Fitting a Minibinder to a Pectinesterase Inhibitor Domain

A protein surface that mixes hydrocarbon with charge poses a double problem: a binder must shield the greasy groups from water while leaving the nearby polar groups with partners. The target here, a pectinesterase inhibitor domain-containing protein from Orobanchaceae, offered such a surface, with leucine, isoleucine and phenylalanine lying among amides and basic side chains. Everything said here about structures and binding was computed, not measured.

Target sequence: MEHFAPHYFLPIAILFLLTPRSFGDTQSLIVKICHQTSDFGFCQNTFNKHLFNPETDTKGLSQIAVTQTLIHATNTKIFISKAIRSEKDVELQNLYKICEVGYENLVGQFTDANFAFGRGDIRSMLFYVGKCERFVTDCQYVMGNQAPQLDVQNAQNRVLVQMSLFSGQLIG

Starting binder, 82 residues: DDDDELEKDKKDAKNLLQAIAAAAPRSGKGNPDVARQVARLFEQLDNAEDEDEIEKIVEDINDFYDEAMSGGASDARRAARR

The predicted pose of the binder on its target:
Amino acid sequence: MEHFAPHYFLPIAILFLLTPRSFGDTQSLIVKICHQTSDFGFCQNTFNKHLFNPETDTKGLSQIAVTQTLIHATNTKIFISKAIRSEKDVELQNLYKICEVGYENLVGQFTDANFAFGRGDIRSMLFYVGKCERFVTDCQYVMGNQAPQLDVQNAQNRVLVQMSLFSGQLIG
Amino acid sequence: DDDDELEKDKKDAKNLLQAIAAAAPRSGKGNPDVARQVARLFEQLDNAEDEDEIEKIVEDINDFYDEAMSGGASDARRAARR
Repeated sequence: MEHFAPHYFLPIAILFLLTPRSFGDTQSLIVKICHQTSDFGFCQNTFNKHLFNPETDTKGLSQIAVTQTLIHATNTKIFISKAIRSEKDVELQNLYKICEVGYENLVGQFTDANFAFGRGDIRSMLFYVGKCERFVTDCQYVMGNQAPQLDVQNAQNRVLVQMSLFSGQLIG
Repeated sequence: DDDDELEKDKKDAKNLLQAIAAAAPRSGKGNPDVARQVARLFEQLDNAEDEDEIEKIVEDINDFYDEAMSGGASDARRAARR
């Protein structure tokens, strides 16, 4: 009977396979999502800064990404509005106005995505989010190098849109 | 017109506040501190005189959301111990 002590190892091994590793799973999910984005460091920092629970699943990460995109995109739209008011060069002012339309669309889509997420409609949320990277790319294209502070915000909003898409795709 | 743009920026920030408040955890439903903070942020937006003030209030909305999410997680843990 004592020669059959292996039965203690079998139950322990089965328990380890069955026990969820929620703490490591959250950071592994963050790494998986952030490797798909255009800026791993900003992505990882943003998720970790806004974790309300260190054991956060794909839904929780998607909620962070969608709400942070909506906040940052709203802030960028207001920044552009301020830039339009202060810009004396009519040609550059018109380029800012093109960006403002793009951010109006981005904020609108993410507002719809946030409410779709809130009602559990992940498929609609992904549809709204999936339209949005182009709005950032269009603003980057028209501005070129003419607005360095907006360049930083465009790069950050692009990552946030990607975070929202890639985290949401893991839900469904 | 500058006044039209400012009102559009206020509308954008108010829409953000509504969306963020709707996303806040329901375990704090009827929490007077949350309702009071939302009302205060709406009042600050109504009184904002330029985009710099609106940008600062948007930062406060972000802080409010983080606090609401932390409080909701804490409330859920207390309920689970019961």

The binder faced the target with its first and third helices. Each round introduced a few mutations into the current lead, initially the starting design, and was judged against that lead.

Round 1 combined I20V, A22D and Y65K. On the binder's first helix, I20 had rested against target T67 and I71, and A22 had grazed target F115; on the third, Y65 had touched target T67 and hydrogen-bonded to Q63. Predicted binding was about the same, so the lead stayed. V20 and K65 both met target I71, and D22 brushed N114. Because the binder sat differently, this said little about the individual side chains.

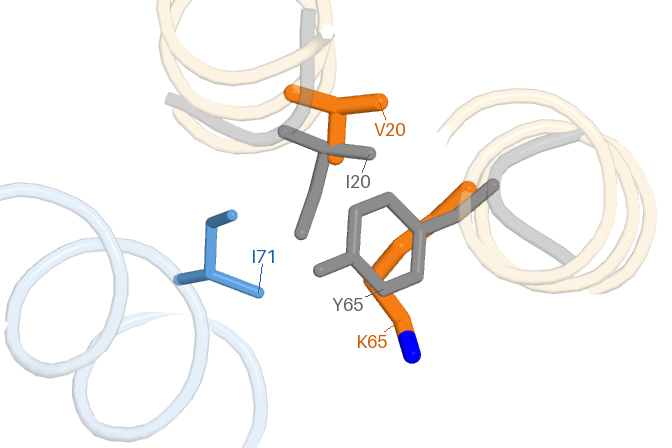
I20V and Y65K near target I71, with the old binder laid onto the new pose, old side chains in gray, new ones in orange and target residues in blue. Only one of the repeated predictions is pictured each time, with dashes for its possible hydrogen bonds; the text follows the consensus of the predictions, so the two can differ.

Round 2 tested E5K, K8A and S70F. Binder E5 had lain near the like-charged target E100, K8 had sat near target K77 while forming a salt bridge with E104, and S70 had skimmed target F52. Again the predictions showed no real change. K5 reached target R85, A8 had no lasting partner, and F70 lay against target H50, L51 and F52. Gains and losses may have cancelled.

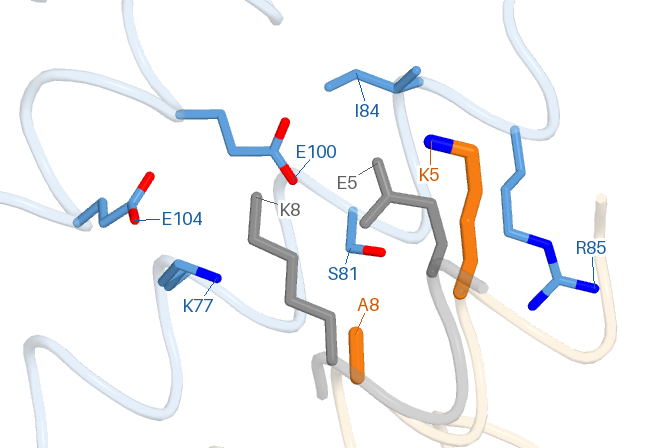
E5K and K8A with target K77, S81, R85, E100 and E104.

Round 3 paired L16W with Y65H. Binder L16 had nestled among target L70, I71 and T74, while Y65 had met Q63 and T67. The variant was predicted to bind far worse. It found no reliable placement, so its contacts could not be read, but tryptophan was plausibly too bulky for the leucine's space.

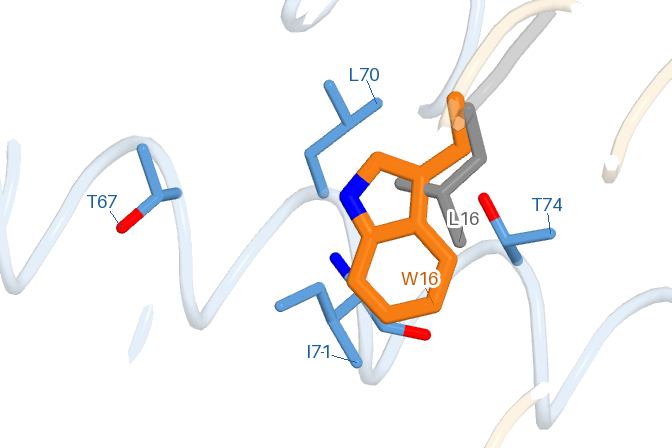
L16W beside target T67, L70, I71 and T74, with the variant laid onto the earlier design's pose.

Round 4 made L16W, E51Y and Y65A. Besides the leucine and tyrosine just described, this replaced binder E51, which had lain along target I78, K82 and R85 and formed a salt bridge with the arginine. Predicted binding fell steeply, again without a trustworthy placement. Suspicion rested on the recurring tryptophan, although both rounds had also removed Y65.

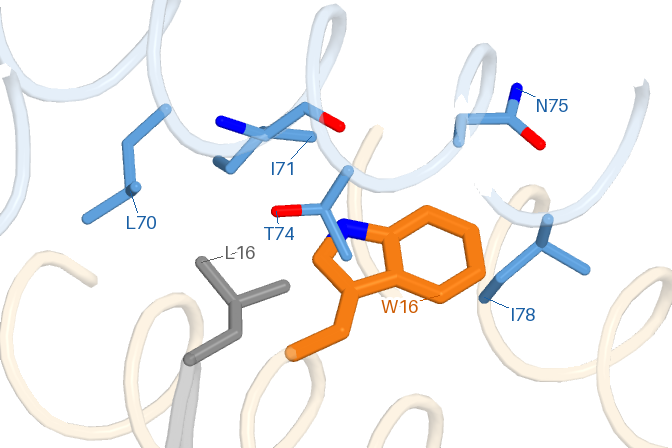
L16W with target L70, I71, T74, N75 and I78.

Round 5 brought together D12Y, L16Q and Y65H. Binder D12 had formed a salt bridge with target K77, one helical turn from where L16 covered L70, I71 and T74; Y65 had bonded to Q63. This design was also expected to bind much worse. The binder shifted, with Y12 against target K77, E104 and V107, and H65 bonded to Q68. Q16 hydrogen-bonded to target N75 and the I71 backbone but left L70. New polar bonds apparently could not replace the original fit.

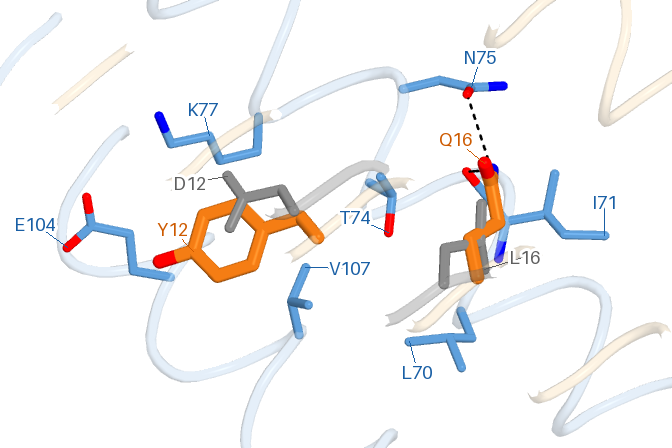
L16Q and D12Y with target L70, I71, T74, N75, K77, E104 and V107.

Round 6 tried I20F, A23Q and E55V. Binder I20 had covered target T67 and I71, the A23 backbone had bonded to Q63, and E55 had touched I78 while pairing with K82. Modelled binding hardly moved. F20 kept the isoleucine's partners, Q23 bonded to target N114, and V55 retained I78, while binder A19 lost its hold on N114 and F115. The salt bridge at position 55 seemed dispensable.

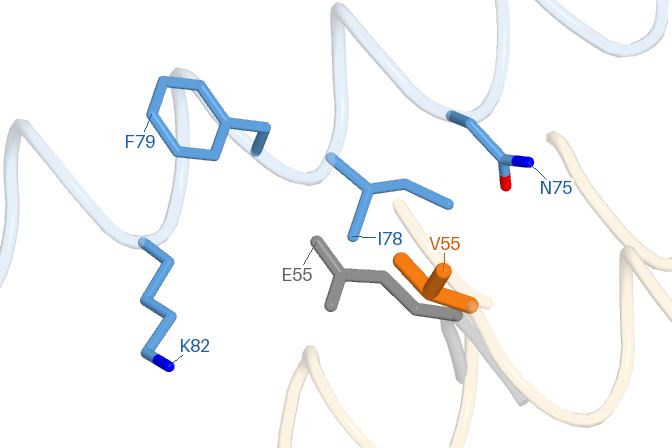
E55V with target N75, I78, F79 and K82.

In round 7, D12M and E51P replaced the binder acids that had paired with target K77 and R85, respectively. The variant was predicted to bind worse. M12 spread across target T74, K77, E104 and V107, and P51 still touched K82 and R85, but neither could form a salt bridge. Proline, lacking a backbone NH, may also have disturbed the third helix.

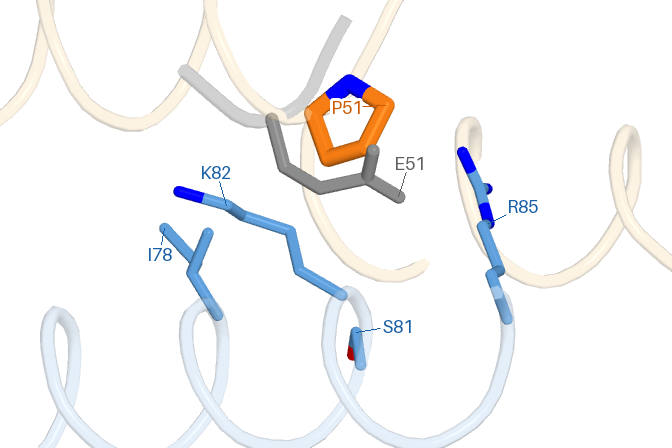
E51P with target I78, S81, K82 and R85.

Round 8 introduced D9T and N62Y. Binder D9 had touched target I78 and hydrogen-bonded to S81, while N62 had touched I71 and bonded to Q68. Far worse binding was predicted. T9 kept only I78, and Y62 lay against target I71 and H50, bonding to the histidine instead of Q68. Either lost hydrogen bond could have mattered.

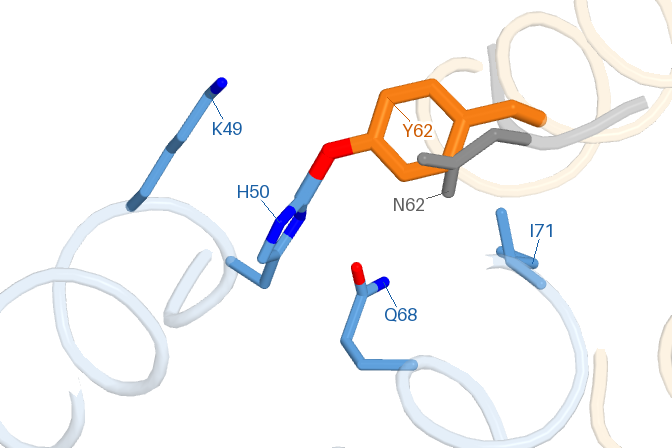
N62Y with target K49, H50, Q68 and I71.

Round 9 consisted of E5N, E51K and N62A. Binder E5 had been near target E100, E51 had paired with R85, and N62 had bonded to Q68. The prediction was again much worse. N5 and K51 both bonded to target S81, while A62 merely touched I71. Placing lysine beside the target's positive K82 and R85 was probably costly, as was giving up the Q68 bond.

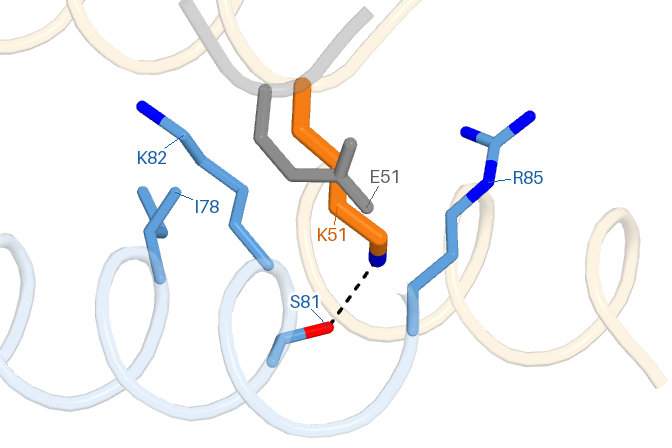
E51K with target I78, S81, K82 and R85.

Round 10 joined A23N to V58I. Binder A23 had reached target Q63 through its backbone, and V58 had leaned on N75. This variant was predicted to bind better and became the current lead, carrying both mutations forward. N23 hydrogen-bonded to the side chain and backbone of target N114, I58 stayed on N75, and binder A22 settled against F115. Asparagine may have suited this spot by engaging the backbone too, which glutamine had not done, though I58 could share the credit.

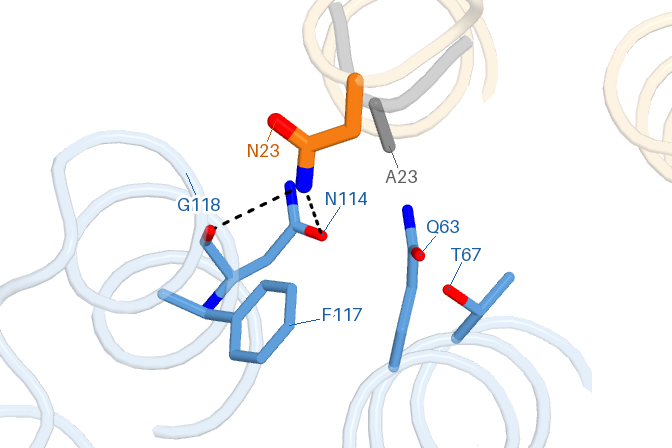
A23N with target Q63, T67, N114, F117 and G118.

Round 11 altered the third helix with E55F, N62S and Y65F. Binder E55 had paired with target K82, N62 had met Q68 and I71, and Y65 had met Q63 and T67. Better binding was predicted, and all three mutations passed into the new lead. F55 lay across target N75, I78 and F79, S62 preserved the Q68 bond, and F65 contacted F52, Q63 and T67. Binder D9 also gained a salt bridge to target R85. The rings probably buried more nonpolar surface while serine maintained the polar link, but their contributions were not separated.

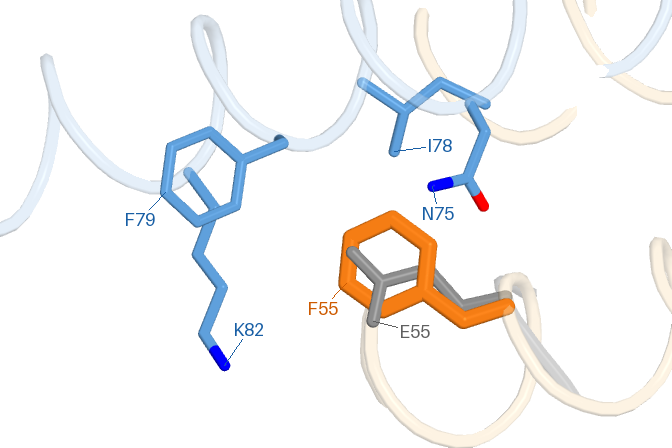
E55F with target N75, I78, F79 and K82.

Round 12 applied D9E, D66G and M69R. Binder D9 had engaged target I78, S81 and R85, D66 had bonded to H50, and M69 had rested on F52. The design was computed to bind worse than the current lead. E9 kept the aspartate's partners, and R69 touched target L51 and F52 and bonded to the N48 backbone, but G66 lost H50. That loss, together with glycine's tendency to loosen helices, offered a likely explanation.

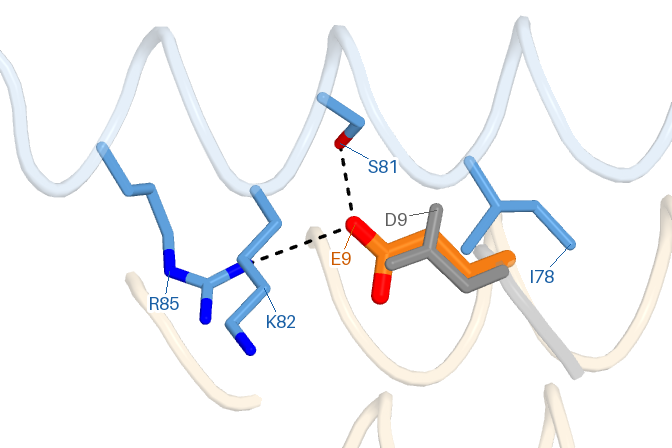
D9E with target I78, S81, K82 and R85.

Round 13 examined D4E, D12S and R40K. Binder D4 and second-helix R40 had no persistent target partners, whereas D12 had touched target I78 and paired with K77, close to the like-charged E104. Predicted binding was essentially unchanged. E4 and K40 remained uninvolved, and S12 kept I78 and hydrogen-bonded to K77. A small polar side chain apparently sufficed there.

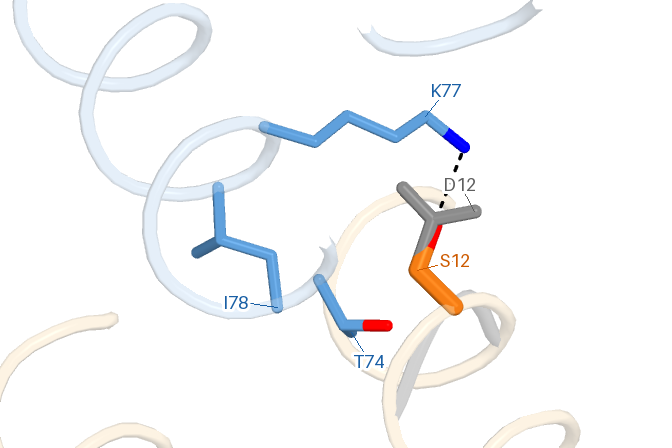
D12S with target T74, K77 and I78.

Round 14 coupled E5D with D9N. Binder E5 had lain against target R85 near E100, and D9 had engaged I78, S81 and R85. The variant was expected to bind about as well as the lead. D5 only brushed target S81 and R85, while N9 gave up the salt bridge but kept I78 and the S81 bond, suggesting that charge was optional at position 9.

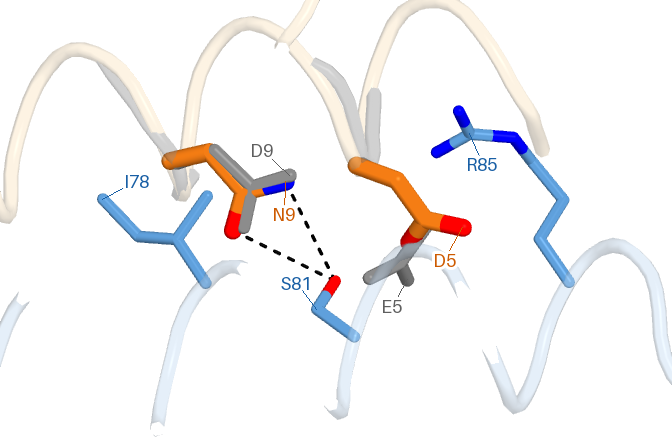
D9N and E5D with target I78, S81 and R85.

Round 15 combined D9N with N15D, changing the aspartate that met target I78, S81 and R85 and a binder asparagine with no regular partner. The predictions again came out level. N9 behaved as before, D15 stayed free, and binder E5 picked up a bond to target S81. This supported the previous reading.

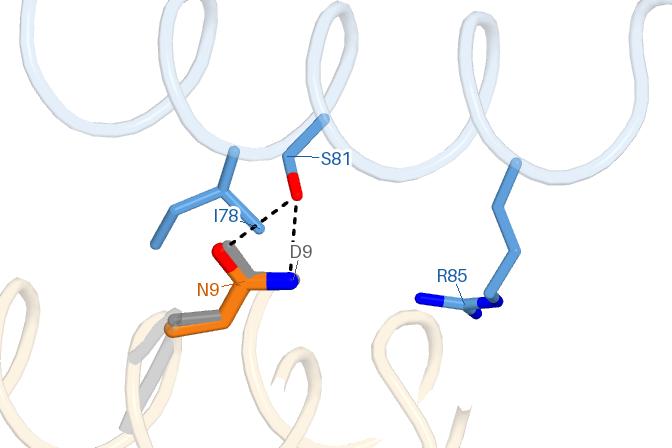
D9N with target I78, S81 and R85.

Round 16 used D2N, S62A and M69V. Binder D2 had paired with target R85, S62 had bonded to Q68, and M69 had touched F52. Binding was predicted to be worse. N2 merely lay against target R85, A62 touched I71, and V69 scarcely reached Q63; binder F65 also lost F52. Every replacement at position 62 that dropped the Q68 bond had accompanied a decline, although always alongside other mutations.

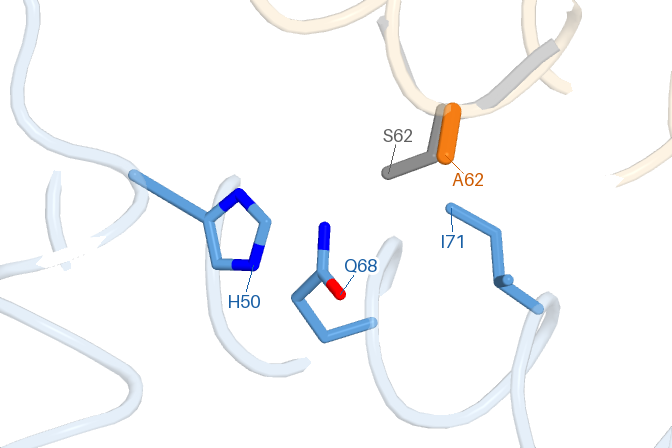
S62A with target H50, Q68 and I71.

Round 17 made L16I, I20A and E51L. Binder L16 and I20 had together covered target T67, L70, I71 and T74, and E51 had paired with R85. The variant was predicted to bind far worse. I16 missed target L70, A20 lost lasting contact, and L51 retained I78 and K82 without the salt bridge. Thinner central packing and the missing charge probably both contributed.

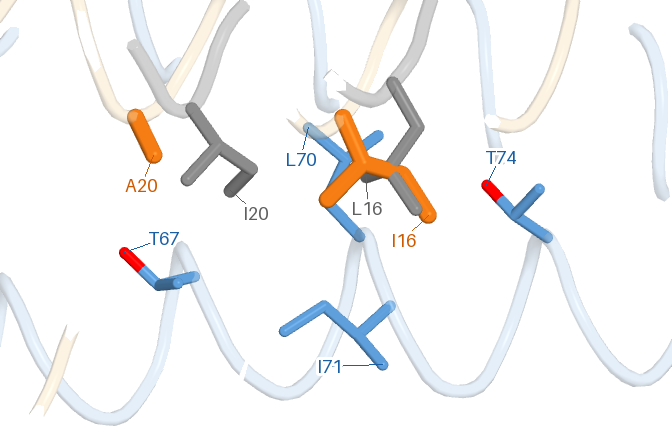
L16I and I20A with target T67, L70, I71 and T74.

The best design overall was the lead from round 11, which carried A23N, E55F, V58I, N62S and Y65F and was predicted to bind better than the start.

Final sequence: DDDDELEKDKKDAKNLLQAIAANAPRSGKGNPDVARQVARLFEQLDNAEDEDEIFKIIEDISDFFDEAMSGGASDARRAARR

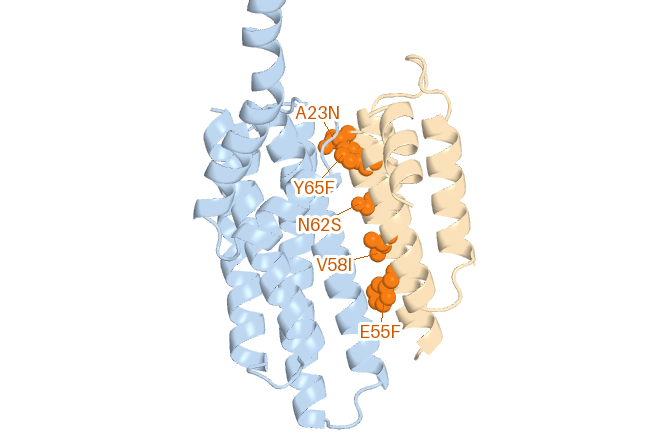
The whole final complex, with the target in pale blue, the binder in pale orange and side chains that differ from the start as orange spheres.

Although no mutation was tested alone, the predictions favored a nonpolar center with well-matched polar edges. Over target T67, L70, I71 and T74, they favored leucine at binder position 16 and a hydrophobic residue larger than alanine at 20. Phenylalanine suited position 55, beside target I78 and F79, and position 65, beside target F52, which binder M69 also covered. Around this center, the favored binder residues were asparagine at 23 for target N114, serine at 62 for Q68, aspartate at 66 for H50 and glutamate at 51 for R85. Small polar residues served at positions 9 and 12, with or without charge, where they bonded to target S81 and K77. The predictions argued against replacing binder L16, removing the acid at 51, putting large side chains at 12, or sacrificing the hydrogen bonds to target Q68 and H50.